Substitutions in a nanobody directed against CutA1

The target was CutA1, a divalent ion tolerance protein from Burkholderiaceae. The site comprised several loops and the neighbouring portions of helices and strands, which together presented aromatic rings, prolines, acidic side chains and exposed backbone groups.

Target sequence: MISNIVNAQGLDHMTDTVVLILTTLPSTEAAATLSRQALDTKFAACVTQFAPVHSRYFWQGKFEETEEIVLLFKTTVEMAPKLKEWIARHHPYQTPEILSWPTSAHPAYAQWVAATGLQ

Starting nanobody sequence: QVQLVEYGGGSVQAGGYLRLSCVASGSIFRSYGMGWYRQAPGKERELVASINTYGVTLYADSVKGRFTISRDNAKNTVYLQMNSLKPEDTAVYYCAAILGRRLVADYWGQGTQVTVSS

The two are predicted to dock like this:
């Protein structure tokens, strides 16, 4: 009997989850270095480096503005905690911005991301 | 509240070396990132090197391969080993404490002069 589980196909949409992790770096070189090192760990499947942006905020009562480089990491639900800790430990800032959220991805892409965590 | 005192500045001929040290007062040194900045006459103060509490370092392109930043948490001290010095390295060097809101210093030392003659 060939099992034709359409509802299990719907439940497989939860395996189509990619976790996005965002951080900011002080320069394109620092961003490129962190990106390559993260990929070497196999904790991230892909890292997207954005063009320079302006970050604006208050720190200790003073308005600050600086140019930064955004990195967007793509990983699995299983690897995301390890990747966040790894980024924190290898980030040049003392208190880096490290944000993560799950997202629904096209199934082929999610499968590609998941394969990176297999060593 | 952090007080920073730099040591080790001076004059040296091109190709020489110097080692700067910066002693921090206060019990929370282990909680700060540290950095060395420099300011040549008529120029803006620029980051030379930084080191966070995990030991992650970052260097300005102009000093990579020649300068090494390190920290000794037991002595509340950060160092800058400056090798292969060039006349362009002539500046006042400032130790800085960074609370981790990027590489913007929160506390500064008084500065120490480094002069490199050709």
């Amino acid at each position: 009997m060939i099992s034709n589980i359409v509802n299990a196909q719907g439940l497989d949409h939860m395996t189509d989850t990619v976790v996005l992790i965002l951080t900011t770096l002080p320069s394109t070189e620092a961003a490129a270095t962190l990106s390559r090192q993260a990929l070497d760990t196999k904790f991230a499947a892909c890292v997207t480096q954005f063009a320079p942006v302006h970050s604006r905020y208050f720190w200790q009562g003073k308005f600050e503005e600086t140019e930064e480089i955004v990195l967007l990491f793509k990983t699995t639900v299983e690897m995301a905690p390890k990747l966040k800790e790894w980024i924190a430990r290898h980030h040049p800032y003392q208190t880096p911005e490290i944000l993560s959220w799950p997202t629904s991805a096209h199934p082929a892409y999610a499968q590609w991301v998941a394969a990176t965590g297999l060593q | 509240q952090v007080q920073l005192v730099e040591y080790g500045g001076g004059s040296v001929q091109a190709g020489g070396y110097l080692r700067l040290s910066c002693v921090a007062s206060g019990s929370i040194f282990r909680s700060y990132g540290m950095g060395w900045y420099r300011q040549a006459p008529g120029k803006e103060r620029e980051l030379v090197a930084s080191i966070n509490t995990y030991g992650v370092t970052l260097y300005a392109d102009s000093v990579k391969g020649r300068f090494t930043i390190s920290r000794d948490n037991a002595k509340n001290t950060v160092y800058l080993q400056m090798n292969s010095l060039k006349p362009e390295d002539t500046a006042v060097y400032y130790c800085a404490a960074i609370l981790g809101r990027r590489l913007v210093a929160d506390y500064w030392g008084q500065g120490t002069q480094v002069t490199v003659s050709s």

Nothing was measured in the laboratory: every structure and every outcome was a computational prediction. Residues were numbered sequentially along each chain, without an antibody numbering scheme. Each variant was made from, and compared with, the best design at that point, termed the parent.

In the starting model, CDR2 of the 118-residue nanobody lay along target residues R89 to Q94. CDR3 formed backbone hydrogen bonds with target T95 and contacted target residues including P26, Y57, W59 and Y93.

The N52→Y + R102→P variant was predicted to be a much weaker binder than the parent. Binder N52 had hydrogen-bonded to the backbone of target H91 and Y93, while binder R102 had hydrogen-bonded to target Y57 and rested against Y57, T66, E68 and Y93. The variant could not be placed reliably on the target. A bulky ring at position 52 or a proline constraining CDR3 could each have been responsible.

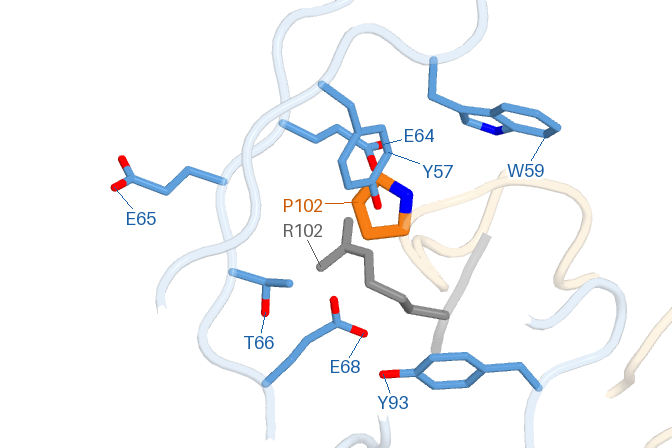
R102→P laid onto the parent's pose, with the old side chain in gray, the new one in orange and target residues including Y57, T66, E68 and Y93 in blue. Throughout, dashed lines are the polar contacts of just the one model drawn; the text goes by what most predictions agree on, which may be fewer bonds.

With L103→G, the binder was expected to engage the target less readily. This CDR3 leucine had sat against target P26 and Y93, and no dependable binding geometry emerged without it. Glycine probably left that hydrophobic patch uncovered and may also have loosened the loop.

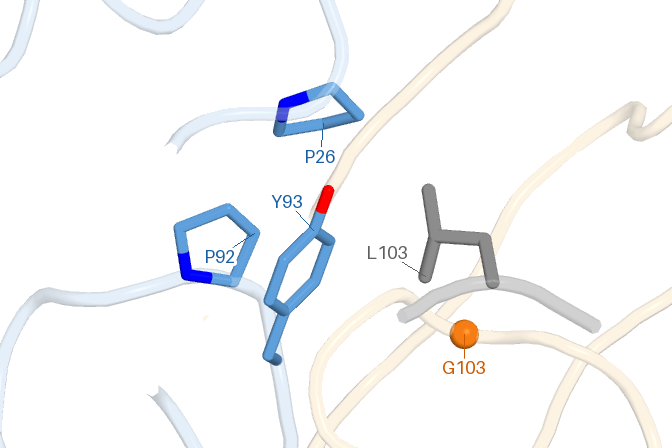
L103→G beside target P26, P92 and Y93.

The predicted effect of T53→I was that binding became neither stronger nor weaker. In CDR2, isoleucine still touched target Q94 but lacked the threonine's side-chain and backbone hydrogen bonds to it, and binder R102 lost contact with target T66. Added nonpolar surface from a similarly branched residue may have offset these losses. The parent was retained.

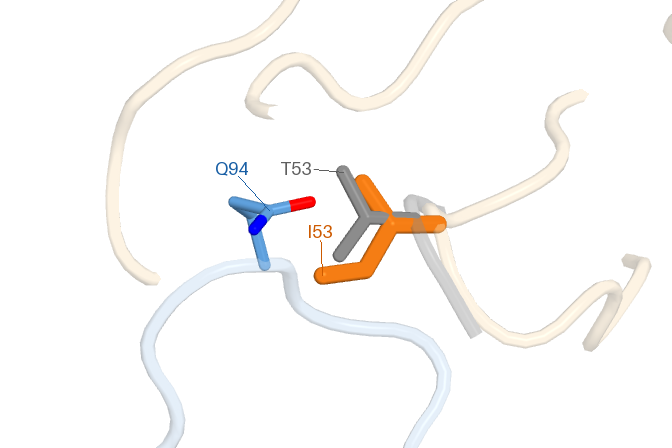
T53→I beside target Q94.

As a result of I98→P + L103→D, much predicted affinity was lost. Binder I98, in CDR3, had only grazed target Q94, and the variant's placement was uncertain. Aspartate was presumably a poor partner for the rings of target P26 and Y93, since burying a charge is costly, although proline could also have distorted the loop.

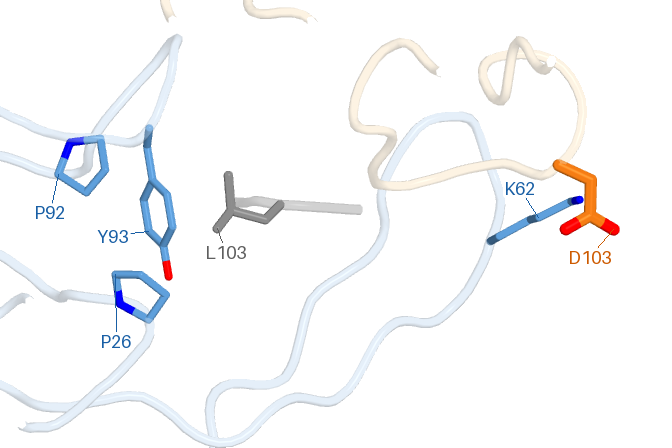
L103→D laid onto the parent's pose, near target P26, P92 and Y93.

When L58→D + D106→T was introduced, modelled binding weakened. Binder L58 in CDR2 had contacted target P92, and D106 in CDR3 had hydrogen-bonded to target W59. The new contacts could not be assigned with confidence, but either a charge facing the proline or the removal of the carboxylate at position 106 might have been unfavourable.

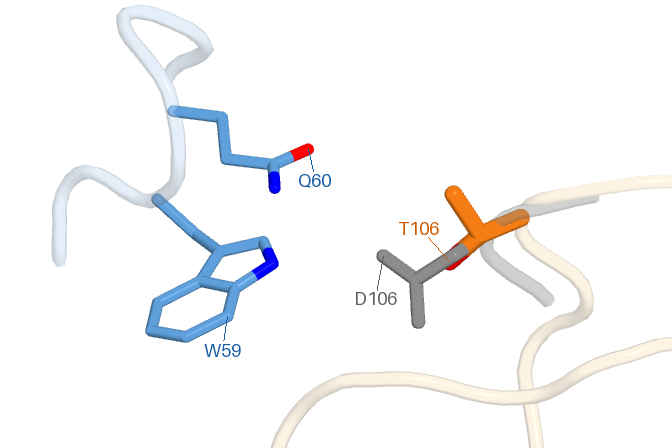
D106→T beside target W59 and Q60.

The G33→N + L99→F variant was a weaker binder than the parent in the prediction. Binder G33 in CDR1 had lain at the edge of target Q94, while L99 in CDR3 had touched target W59 and hydrogen-bonded through its backbone to target T95. Both replacements were larger and may have crowded this region, though the model was too uncertain to show it.

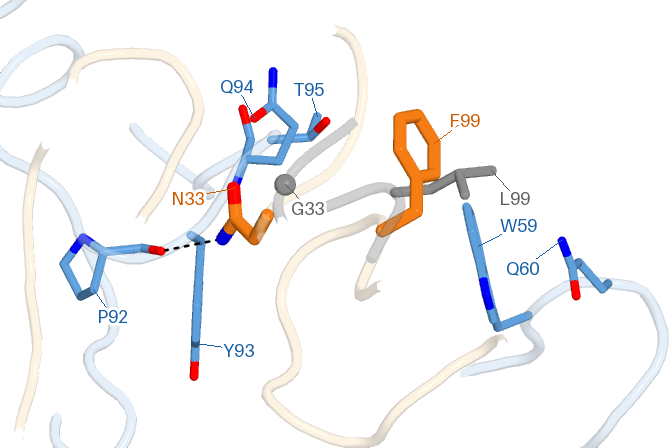
L99→F and G33→N with target residues including W59, Q94 and T95.

Carrying Y32→S + T53→Y + D106→M, the binder was predicted to bind less readily. Binder Y32 in CDR1 had made only marginal contact with target Q94, whereas T53 and D106 had hydrogen-bonded to target Q94 and W59, respectively. No well-defined complex was obtained. Since isoleucine had been tolerated at position 53, loss of the threonine hydroxyl alone seemed an unlikely explanation.

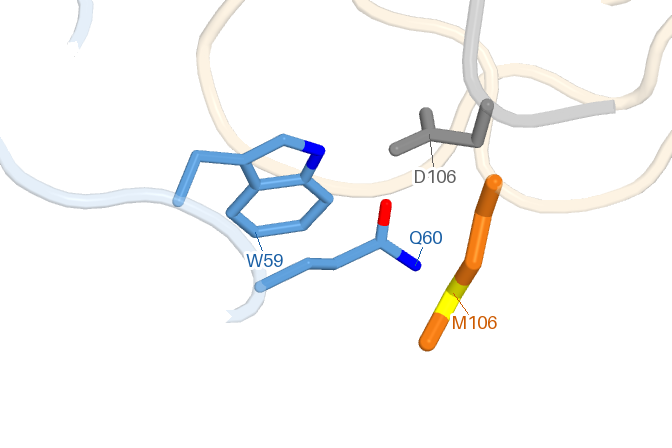
D106→M beside target W59 and Q60.

The computed effect of R102→Y was stronger binding, and this variant became the parent. Tyrosine kept contact with target Y57, T66 and E68 and reached S55, while giving up the hydrogen bond to Y57 and the contact with Y93. Binder L58 also parted from target P92. The flat ring may have fitted this surface better than the flexible arginine. The neighbouring binder R101 also shifted, from target Y57 and W59 into salt bridges with target E68 and E97.

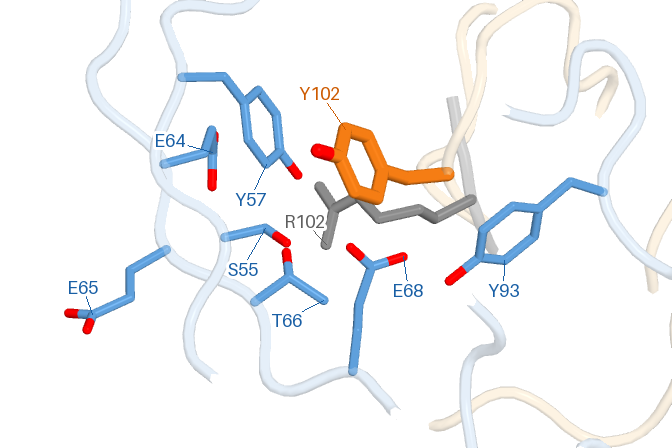
R102→Y with target residues including S55, Y57, T66 and E68.

As a result of R101→H + Y102→G, predicted affinity was gained, and both substitutions were carried forward. Binder R101 gave up its salt bridges and a hydrogen bond to target T24. Histidine instead hydrogen-bonded to target E68 and the T95 backbone and lay against Y93 and E97. Binder G102 scarcely reached the target, while binder V104 gained contact with target E64. The ring at position 102 was thus dispensable in this setting, perhaps because glycine let the loop settle around the histidine.

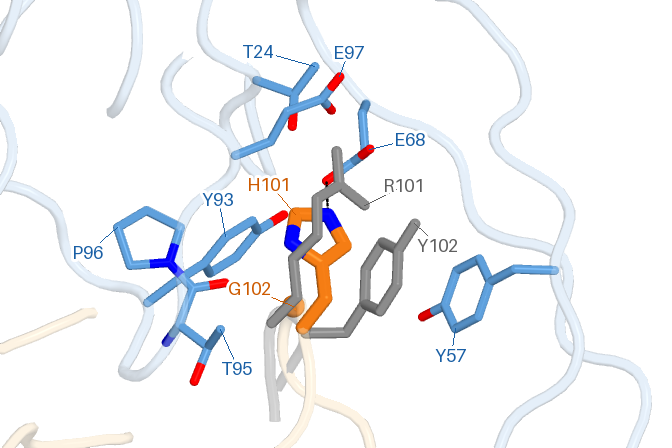
R101→H and Y102→G with target residues including E68, Y93, T95 and E97.

When V56→L + H101→Y was introduced, binding was predicted to weaken. Binder Y101 made extensive contacts, including hydrogen bonds to target T24 and E68. In CDR2, however, valine had spanned target H90, H91 and P92, and leucine reached only H90. Binder N52 also lost its hydrogen bond to the target Y93 backbone, and binder Y54 its contact with target A88. Poorer seating of CDR2 may have outweighed any benefit from the tyrosine.

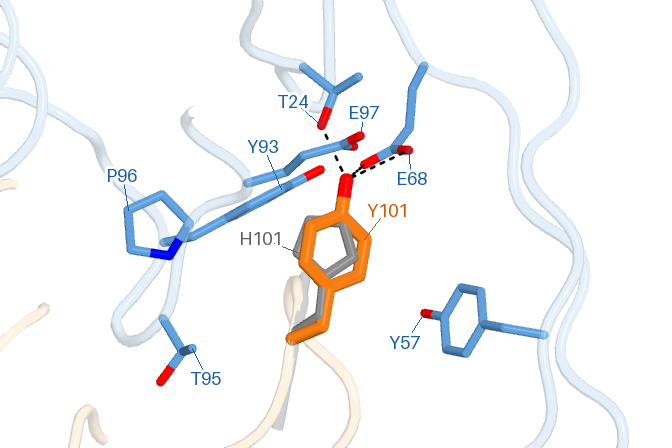
H101→Y with target residues including T24, Y57, E68 and Y93.

The L99→S + H101→S variant was about equal to the parent in predicted binding and was not kept. Binder S99 preserved the backbone hydrogen bond to target T95. Binder S101 lost the histidine's contacts with target E68, Y93 and E97, but both it and G100 formed main-chain hydrogen bonds with the target T95 backbone. Backbone pairing apparently compensated for the smaller side chains.

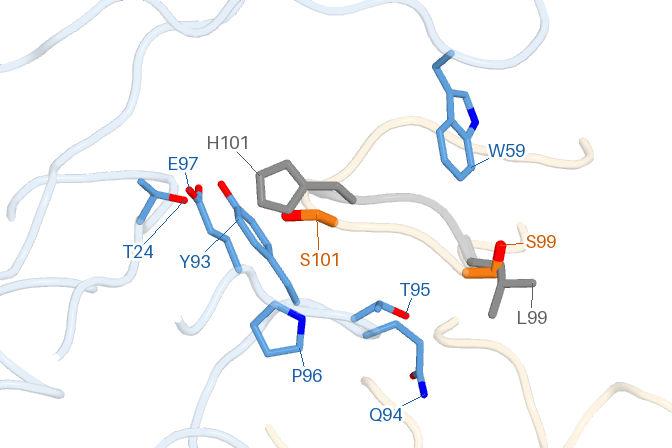
L99→S and H101→S with target residues including W59, Y93, T95 and E97.

With T53→K + D106→T, the binder was expected to bind far less readily. Lysine kept the backbone hydrogen bond to target Q94 but not the side-chain one. Binder D106 had rested on target W59 and hydrogen-bonded to Q60, whereas threonine hardly reached either. Although binder S31 and H101 gained contacts, binder L99 lost its hydrogen bond to target T95, and CDR2 lost packing against target Q94 and A88. The disturbance therefore appeared to extend across both loops.

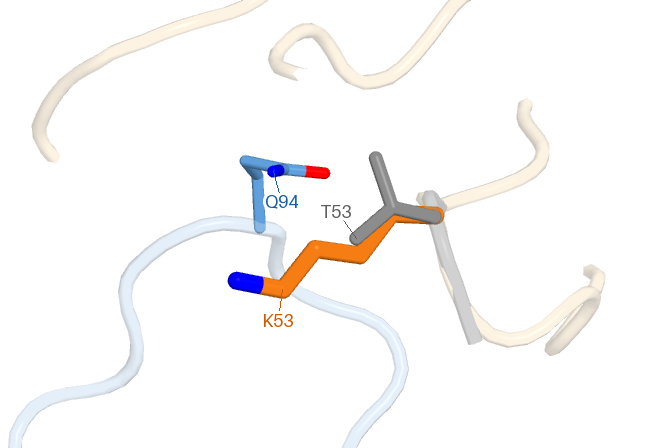
T53→K beside target Q94.

The predicted effect of L58→Y + G100→Y was that binding strengthened, making this variant the parent. Binder L58 had by then contacted only target P26, and tyrosine extended this to S27 and A30. Binder Y100 lay against target W59, which glycine had merely brushed. Binder H101 moved onto W59 too, giving up its contacts with target E68, Y93 and T95, while binder L99 and D106 gained backbone hydrogen bonds to target T95 and Q60, respectively. Either new ring could have helped by covering more target surface.

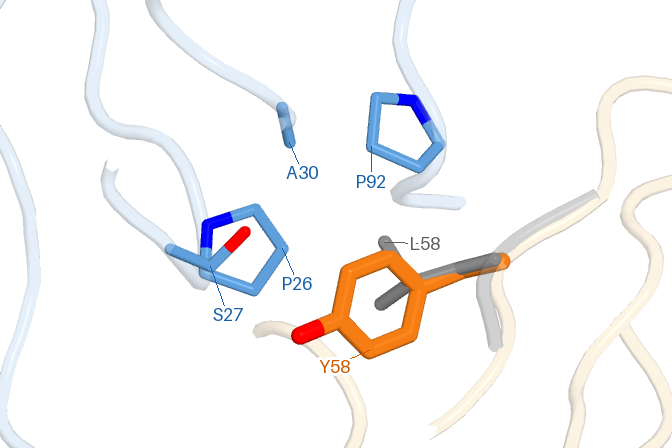
L58→Y with target P26, S27, A30 and P92.

As a result of Y32→M + Y100→L, computed affinity fell sharply. Binder position 32 remained peripheral to target Q94, and leucine still touched target W59, but binder L99 lost its main-chain pairing with target T95. An aromatic ring may have suited the tryptophan better, or Y32 may have supported the binder's own loops. The contacts alone did not explain so large a loss.

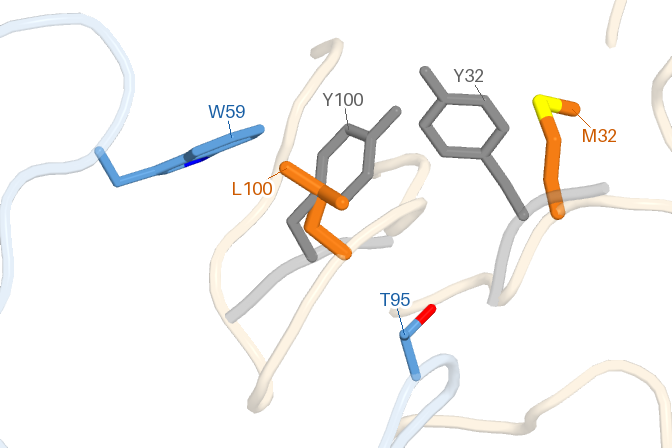
Y100→L and Y32→M with target W59 and T95.

When G33→A + L103→F + A105→P was introduced, modelled binding improved, and all three substitutions were retained. Binder A33 kept a backbone hydrogen bond to target Q94 and added packing against it. Binder F103 covered target P92 as well as P26 and Y93. In CDR3, P105 made a backbone hydrogen bond to target W59, which alanine had only skimmed, and V104 also met that tryptophan. Binder N52 lost its bond to the target Y93 backbone. Fuller hydrophobic packing and a stiffer loop were both plausible contributors.

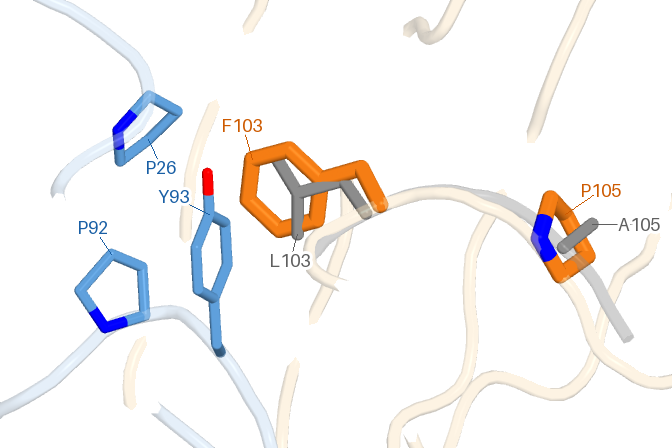
L103→F and A105→P with target P26, P92 and Y93.

The Y100→G + H101→R + F103→L variant was predicted to be a weaker binder than the parent. These reversions to starting residues largely removed the contact of binder position 100 with target W59, withdrew position 103 from target P92 and broke the main-chain pairing of binder L99 with target T95. Binder R101 left target W59 but formed salt bridges with target E68 and E97 and a hydrogen bond to S55. These polar gains apparently did not make up for the lost ring and backbone contacts.

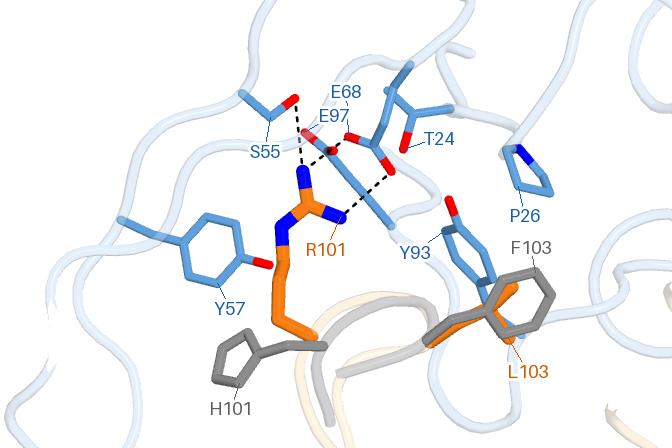
H101→R and F103→L with target residues including P26, S55, E68, Y93 and E97.

The best design was therefore G33→A + L58→Y + G100→Y + R101→H + R102→G + L103→F + A105→P. It was predicted to bind far better than the starting nanobody, and its interface was modelled with confidence.

Final nanobody sequence: QVQLVEYGGGSVQAGGYLRLSCVASGSIFRSYAMGWYRQAPGKERELVASINTYGVTYYADSVKGRFTISRDNAKNTVYLQMNSLKPEDTAVYYCAAILYHGFVPDYWGQGTQVTVSS

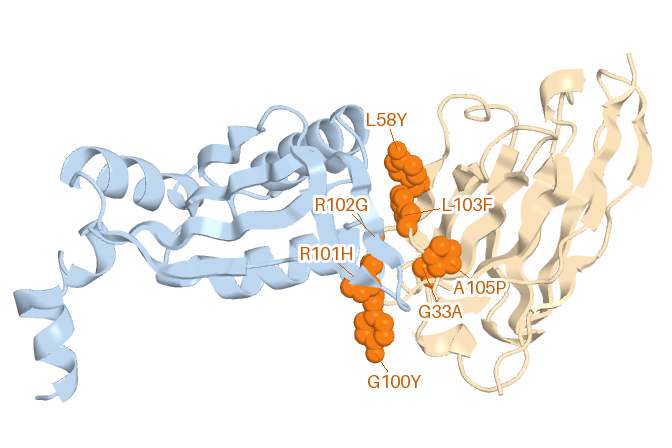
The whole final complex, with the target in pale blue, the binder in pale orange and side chains differing from the start as orange spheres.

Overall, the predictions favoured a binder that covered the target's prolines and aromatic residues with rings of its own. Binder Y58 lay on target P26, S27 and A30 and hydrogen-bonded to S27, Y100 lay on target W59, and F103 on target P26, P92 and Y93. Binder H101, V104, P105 and D106 also gathered around target W59. The polar anchors were binder N52 on the target H91 backbone, a small A33 and T53 on target Q94, and the L99 backbone on target T95, with the compact binder V56 fitted against target H90 to P92. Position 102 did not need arginine, accepting tyrosine or, alongside H101, glycine.

The predictions most directly disfavoured removing the hydrophobic side chain at binder position 103. Other features to avoid were seen only in combinations, so their individual costs remained uncertain: aspartate at 58 or 103, proline at 98 or 102, tyrosine at 52, tyrosine or lysine at 53, leucine at 56, and replacement of Y32, Y100 or D106. On balance, close ring packing with intact backbone pairing to target T95 was favoured over additional salt bridges.